# Recognizing an aromatic and acidic surface on a polymerase beta domain

A binder for this bacterial DNA polymerase beta domain protein region faces a problem of mixed chemistry. Exposed aromatic rings lie among carboxylates and beside a strand with open backbone groups. The rings invite nonpolar cover, while any polar group buried with them needs a partner to replace the water it loses.

The target sequence is: MQGDGTSILMKLAEKVRNKYPQARVWLFGSHARGTATKESDLDICVVLPEVHPDDRLAVSDMAWEIGFDCDVHVSTIVVSERNFEEGPVSSSPLVETIRTEGIAA

The starting design, an 85-residue minibinder, is: DRKLKRRFYKFDREWKRFIKRMLKKDGNSKEVKELIKMGRKINRKFEEYLQKDFDPDVKGPISEDEIRNAIRKAYNFLQEAKENQ

Computed backbone of the complex, before any changes:
């Protein structure tokens, strides 16, 4: 499948890093586990040094565009490095999933 | 919550398929540009709704009812647009 999760991850990561050079970008969920179907969404976590409301909007638009081009829904969650590495969010089921099965771009 | 995600993702795919059909007919139409803008706007709202549990800095989160209403209104618009094709 040419629009597979890893190739789409790399396209989104390139687009994100063009605006946010320090971004870390993770694929997780069924595509990362290898259990995705043709109807599965692409689950992406974008980690930025700091997160402002406009950053979330920009990443959302980038993901929407990639999803449009690739015929897949790209779902994004945007978190700060602090929340990803420290604090209560760092122990959340989401971050634990990314740490155990995530594929880094 | 899982039902809402599934409903939104189905909407997003149908919306994008319709835009692609319109692009084949008239790639520079004003209608296509508006459909893209609407799709991005609804997607931003839905992702903000999902984000509220993962980022304590998210303020004034859109409610589940608000996102359900937005999706319903967009579906009605899409169906009307399809009928006028």
């Amino acid at each position: 499948m040419q629009g597979d999760g890893t190739s789409i991850l790399m396209k989104l990561a390139e687009k994100v890093r063009n605006k946010y050079p320090q971004a870390r970008v993770w694929l997780f969920g069924s595509h990362a586990r290898g259990t995705a179907t043709k109807e599965s969404d692409l689950d992406i976590c974008v980690v930025l040094p700091e997160v402002h409301p406009d950053d979330r909007l920009a990443v959302s638009d980038m993901a929407w565009e990639i999803g449009f081009d690739c015929d897949v829904h790209v779902s994004t969650i945007v978190v700060s490095e602090r929340n990803f590495e420290e604090g209560p969010v760092s122990s959340s089921p989401l971050v634990e999933t990314i740490r155990t099965e995530g594929i880094a771009a | 919550d899982r039902k809402l995600k599934r409903r939104f993702y189905k909407f997003d795919r149908e919306w994008k398929r319709f835009i692609k059909r319109m692009l084949k007919k008239d790639g520079n139409s004003k209608e296509v540009k508006e459909l893209i803008k609407m799709g991005r706007k609804i997607n931003r709202k839905f992702e903000e709704y999902l984000q509220k549990d993962f980022d304590p800095d998210v303020k004034g989160p859109i409610s589940e009812d608000e996102i359900r209403n937005a999706i319903r209104k967009a579906y009605n618009f899409l169906q009307e647009a399809k009928e006028n094709q």

All structures here are models, and every effect on binding is predicted from them rather than measured. Residues are numbered sequentially along each chain. Substitutions are always in the binder, and each candidate is built from and compared with the template, the best design up to that point.

## The strand edge and the binder's loop

The first candidate is p.Asp12Thr+p.Arg13Lys+p.Lys20Val+p.Glu47Asp. On binder helix 1, Asp12 hydrogen-bonds to target Trp64 and His73, Arg13 pairs with target Asp41, and Lys20 engages target Phe68 and Asp71. On helix 2, Glu47 bonds to target Ser60 and Thr76. Predicted target engagement is reduced relative to the template. The hydrogen bonds to Trp64 and Thr76 disappear, as do the original salt bridges, although binder Arg17 picks up Asp71. These polar losses may explain the decline, but no single substitution can be blamed.

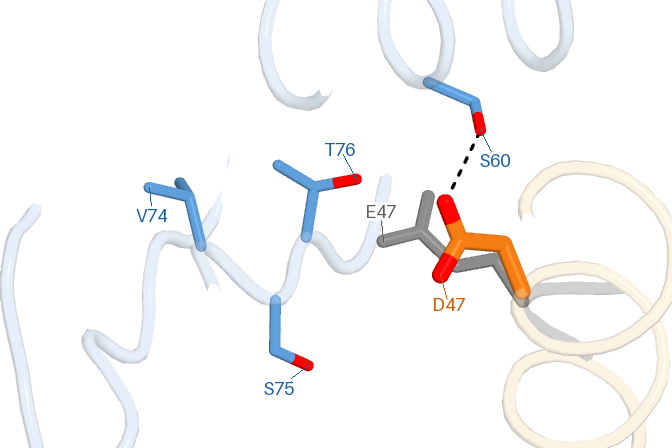
Binder p.Glu47Asp beside target Ser60, Ser75 and Thr76, with the old side chain gray, the new one orange and target residues blue. Each close-up shows one of several predicted models, with close polar atoms joined by dashes; some don't hold up in repeat predictions, and the text doesn't count them.

In p.Gln51Leu, the outgoing helix 2 glutamine lies against target Arg56, Ile77 and Val78 and bonds to the Val78 backbone. The substitution likely disfavors complex formation. Leucine only grazes Arg56, and binder Glu47 loses its bond to the Thr76 backbone. An exposed strand edge seems to need a polar partner, which a hydrocarbon cannot supply.

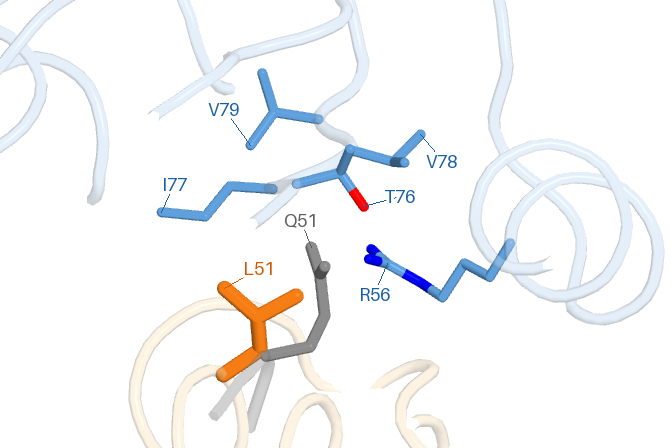
Binder p.Gln51Leu near target Arg56, Ile77 and Val78.

The substitution p.Gly60Asp replaces a loop glycine that has no lasting contact with the target. The change increases the binder's predicted affinity, and this candidate becomes the template. Asp60 also stays clear of the target, while distant binder Arg13 now touches target Glu39. The contacts offer no clear explanation, though an effect on loop conformation is possible.

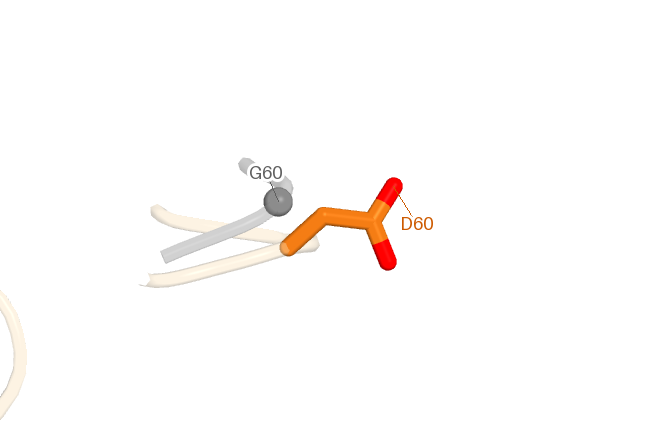
Binder p.Gly60Asp, with no target residue near enough to draw.

## Around the aromatic patch

Next comes p.Ile36Val+p.Asn43Ile+p.Glu47Met+p.Phe54Ala. Binder Ile36 and Asn43 flank target Trp64, Asn43 and Glu47 bond to target Ser60, Glu47 also bonds to Thr76, and the loop's Phe54 covers target Ile77 and Leu94. This variant probably binds far less strongly. Val36 and Ile43 still meet Trp64 and Met47 lies along the strand, but the hydrogen bonds are gone and Ala54 scarcely reaches its neighbors. Lost polar pairing and lost hydrophobic cover may both contribute.

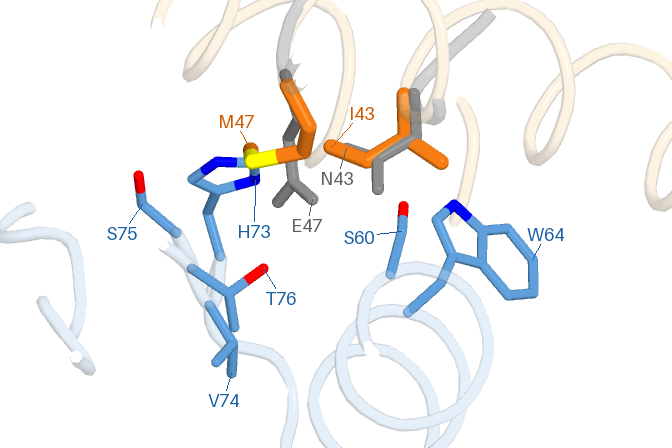
Binder p.Glu47Met+p.Asn43Ile with target Ser60, Trp64, His73 and Thr76.

Binder Ile19, on helix 1, spans target Trp64 and Phe68. If it is shortened by p.Ile19Val, the binder is expected to hold the target less strongly. Valine keeps Phe68 but loses Trp64, and binder Arg13 lets go of target Glu39. Isoleucine's extra carbon apparently lets it reach both rings.

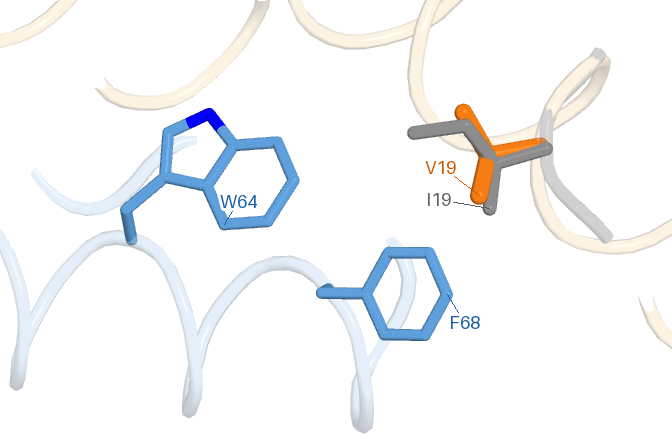
Binder p.Ile19Val facing target Trp64 and Phe68.

The candidate p.Tyr9Thr+p.Lys16Tyr+p.Lys20Arg+p.Arg40Tyr involves both helices. Tyr9 touches target Asp41 and His73, Lys16 and Lys20 bond to the backbones of target Trp64 and Phe68, and Lys20 and Arg40 pair with target Asp71 and Glu65, respectively. Its predicted association is disfavored relative to the template. Tyr16 and Arg20 preserve their predecessors' contacts, but Thr9 retains only His73 and Tyr40 offers Glu65 a neutral hydrogen bond. Binder Ile36 also leaves Trp64, and Glu47 releases target Ser60. New salt bridges from binder Lys5 and Arg17 seem not to compensate, though the individual effects cannot be separated.

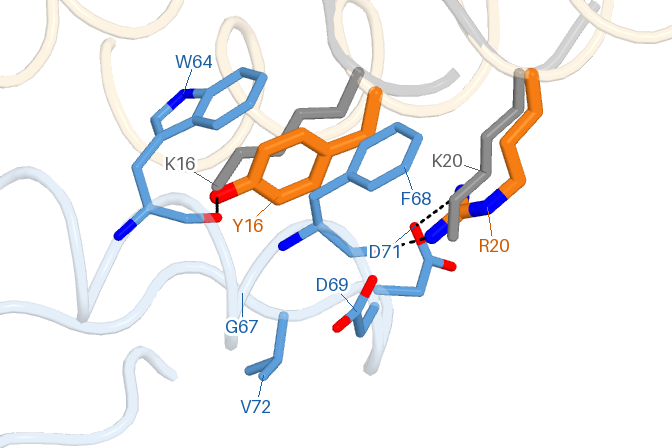
Binder p.Lys16Tyr+p.Lys20Arg with target Trp64, Phe68 and Asp71.

## Along helix 2

With p.Gln51Glu, a charge replaces the amide that touches target Ile77 and bonds to the Val78 backbone. Computed engagement falls below that of the template. Glutamate keeps both contacts and adds a salt bridge to target Arg56, yet binder Asp12 loses its bond to Trp64 and Glu47 its bond to the Thr76 backbone. The cost of partly burying a carboxylate may outweigh the new pair. Taken with leucine, this suggests a position suited to a neutral, polar group.

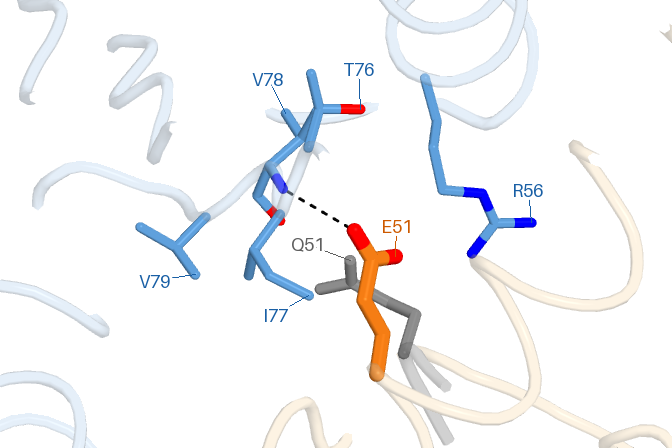
Binder p.Gln51Glu near target Arg56, Ile77 and Val78.

The substitution p.Ile36Val, now alone, trims a side chain resting on target Trp64. It likely leaves complex formation about unaffected, and the template keeps isoleucine. Valine still reaches the ring, so the extra carbon appears dispensable here. The earlier large decline therefore probably arose from the accompanying substitutions.

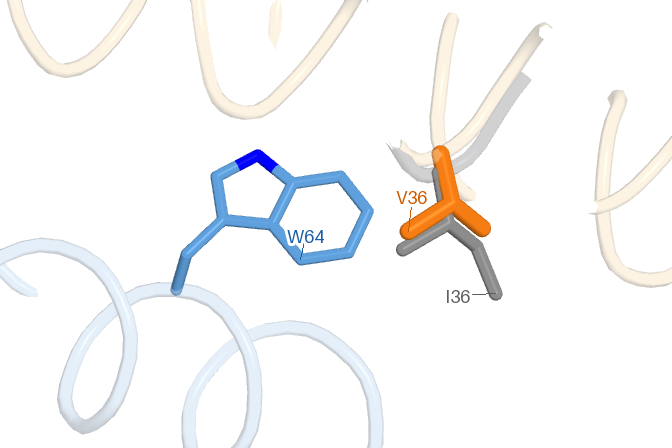
Binder p.Ile36Val beside target Trp64.

One turn along the helix, p.Gly39Tyr puts a ring where glycine just brushes target Trp64. The change greatly decreases predicted affinity. Tyrosine contacts Trp64 and Phe68, but binder Asp12 loses its bond to Trp64 and Arg13 leaves target Glu39. The helix probably passes too close to the tryptophan to accept such bulk without disturbing the fit.

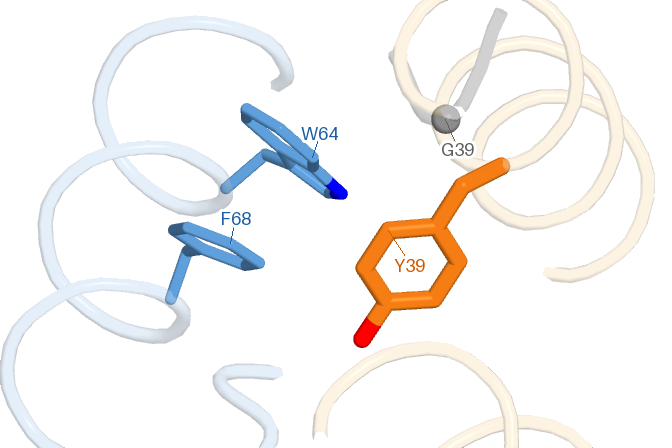
Binder p.Gly39Tyr with target Trp64 and Phe68.

## Polar partners for the target helix

In p.Lys16Leu, the original helix 1 lysine runs across target Trp64, Gly67 and Phe68 and bonds to the Trp64 backbone. The variant probably binds much less strongly. Leucine keeps both aromatic contacts but loses Gly67 and the hydrogen bond. Covering the rings seems insufficient, and lysine's reach and positive charge may matter on this acidic surface.

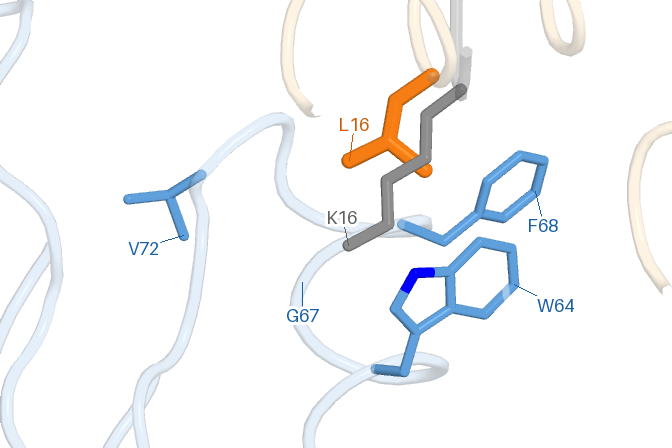
Binder p.Lys16Leu against target Trp64, Gly67 and Phe68.

Binder Glu47 bonds to target Ser60 and Thr76, including the Thr76 backbone. If p.Glu47Asp is made by itself, the binder is predicted to hold the target more strongly, and the substitution enters the template. Aspartate gives up the backbone bond but still bonds to both residues and nestles against Ser60. A shorter side chain may lose less freedom on binding. The first candidate also carried it, which shows how a group can conceal a useful substitution.

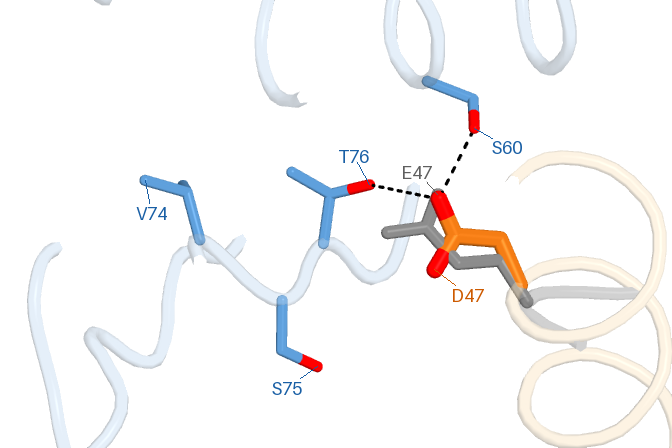
Binder p.Glu47Asp with target Ser60, Ser75 and Thr76.

The substitution p.Arg44Lys conserves the charge of a helix 2 residue that lies on target Leu57 and pairs with Asp61. The modelled association is disfavored relative to the template. Lysine maintains both interactions, while binder Arg13 loses a salt bridge to target Glu39. The local contacts do not explain the result.

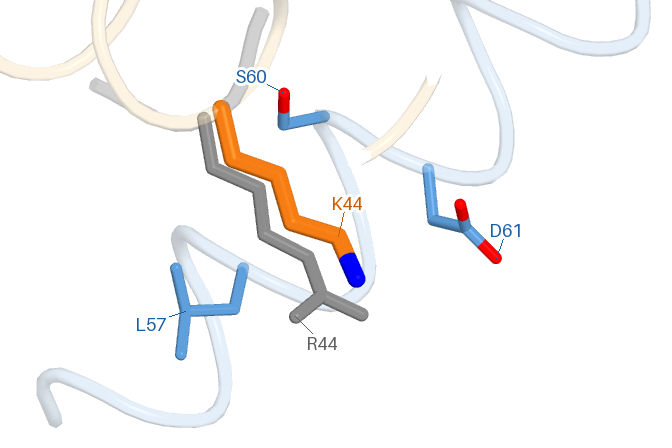
Binder p.Arg44Lys near target Leu57, Ser60 and Asp61.

## The acidic rim

The candidate p.Tyr9Leu+p.Gly39Ser+p.Arg40Lys+p.Arg44Ser starts from a tyrosine touching target Asp41, His73 and Ser75, a glycine whose backbone bonds to target Trp64, and arginines paired with target Glu65 and Asp61. Predicted engagement improves, and all four substitutions pass into the template.

Leu9 keeps Asp41 and His73 but not the Ser75 bond, Ser39 fits against Trp64 and hydrogen-bonds to it, and Lys40 retains Glu65. Ser44 gives up the Asp61 bridge, which is thus dispensable in this setting, as are the bonds from binder Asp12 and Lys16 to Trp64. Binder Lys5 gains a salt bridge to target Asp43, and Asn43 a bond to target His73. Smaller side chains may let the helices settle more snugly, but the credit belongs to the group.

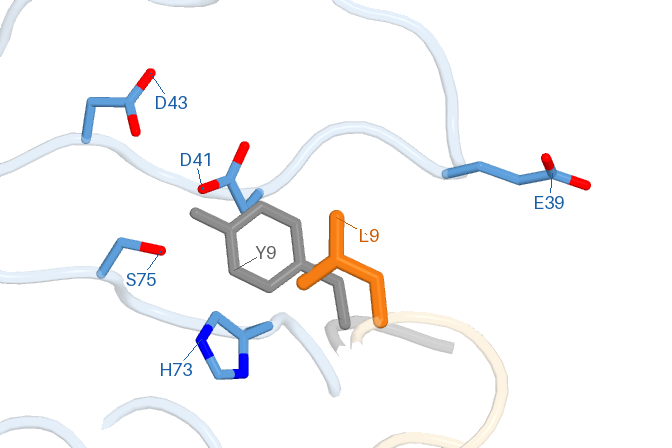
Binder p.Tyr9Leu with target Asp41, His73 and Ser75.

Near the start of helix 1, p.Lys5Arg exchanges a residue paired with target Asp41 and Asp43. It likely leaves complex formation essentially unchanged, so lysine stays. Arginine makes the same salt bridges, suggesting that charge matters more here than shape.

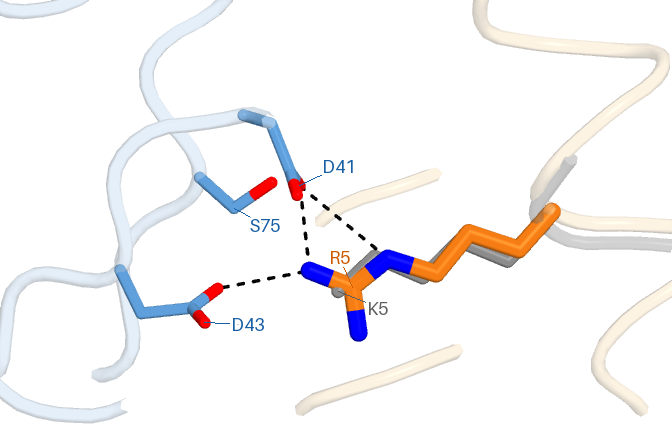
Binder p.Lys5Arg beside target Asp41 and Asp43.

## Between the aromatic patch and the strand

In p.Arg7Glu+p.Lys16Arg+p.Asn43Gln+p.Asp47Glu, Arg7 has no stable target partner, Lys16 covers target Trp64 and Phe68, Asn43 meets target Trp64 and His73, and Asp47 bonds to target Ser60 and Thr76. Together the changes decrease predicted affinity. Glu7 remains unpartnered, Arg16 leaves Trp64 for target Asp71, and Gln43 trades its His73 bond for Ser60. Glu47 lacks the Thr76 backbone bond that aspartate makes in this template. Longer side chains may fit less well, consistent with the isolated result at position 47.

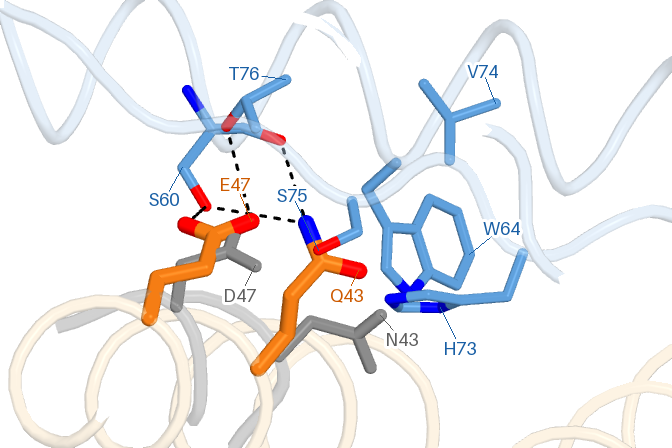
Binder p.Asn43Gln+p.Asp47Glu with target Ser60, Trp64, His73 and Thr76.

The candidate p.Ile19His+p.Ser39Val+p.Phe54Arg+p.Pro56Glu alters two regions. Ile19 and Ser39 meet the target's aromatic patch, while in the loop Phe54 touches target Leu94 and Pro56 touches target Asn83 and Val89. It probably binds far less strongly. The model yields no reliable bound arrangement, so new contacts cannot be described. Placing charges against a largely nonpolar surface is one plausible cause among several.

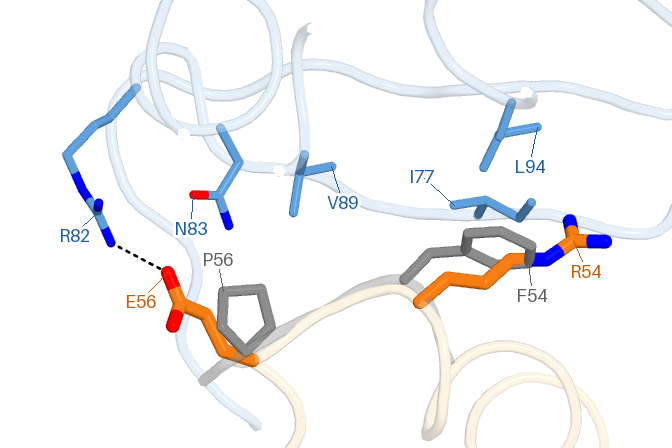
Binder p.Phe54Arg+p.Pro56Glu near target Asn83, Val89 and Leu94.

Binder Ser39 sits against target Trp64 and hydrogen-bonds to it. If it is replaced through p.Ser39Tyr, the binder is expected to hold the target much less strongly. Tyrosine touches the ring without the hydrogen bond, and binder Lys16 loses its contact with Trp64. As when tyrosine replaced glycine, crowding is the likely reason.

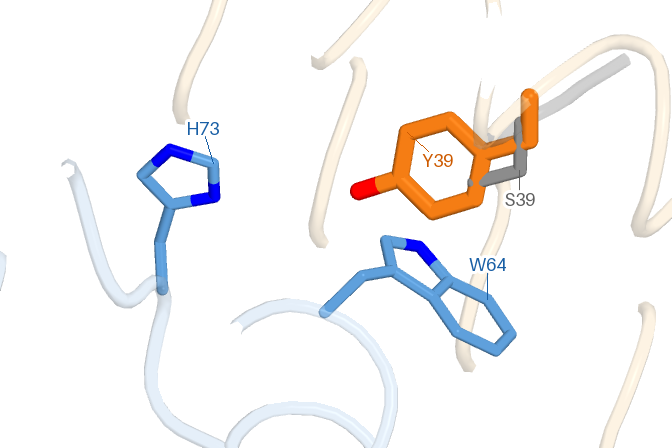
Binder p.Ser39Tyr with target Trp64 and His73.

## The complete interface

The best design carries p.Tyr9Leu+p.Gly39Ser+p.Arg40Lys+p.Arg44Ser+p.Glu47Asp+p.Gly60Asp. It is predicted to bind far better than the starting design, and its interface is modelled with confidence.

Its sequence is: DRKLKRRFLKFDREWKRFIKRMLKKDGNSKEVKELIKMSKKINSKFDEYLQKDFDPDVKDPISEDEIRNAIRKAYNFLQEAKENQ

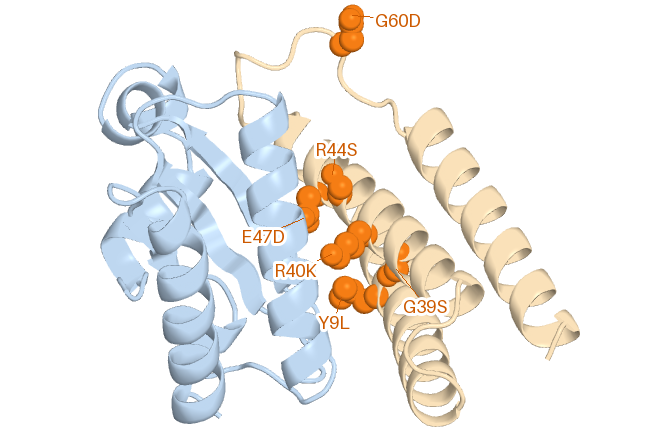
The whole final complex, with the target pale blue, the binder pale orange and side chains that differ from the start as orange spheres.

The predictions favor a close fit around target Trp64 and Phe68. In the binder, this means lysine at 16, isoleucine at 19, isoleucine or valine at 36 and a small residue such as serine at 39, with Leu23 and Asn43 completing the cover. Toward the target's strand, they favor a short carboxylate at 47 for Ser60 and Thr76 and a neutral amide at 51 for the Val78 backbone.

Around this core, the favored design sets binder Lys5 (or arginine) against target Asp41 and Asp43, Lys20 against Asp71, and Lys40 against Glu65. Binder Phe8, Leu9 and Asp12 surround target His73. In the loop, Phe54 and Pro56 provide nonpolar contacts, Asp55 pairs with target Arg56, and Asp60 is favored without touching the target.

The predictions disfavor a bulky ring at 39, a shorter side chain at 19, leucine at 16, and leucine or glutamate at 51. An added salt bridge or aromatic contact brings no assured gain when it unsettles the neighboring fit.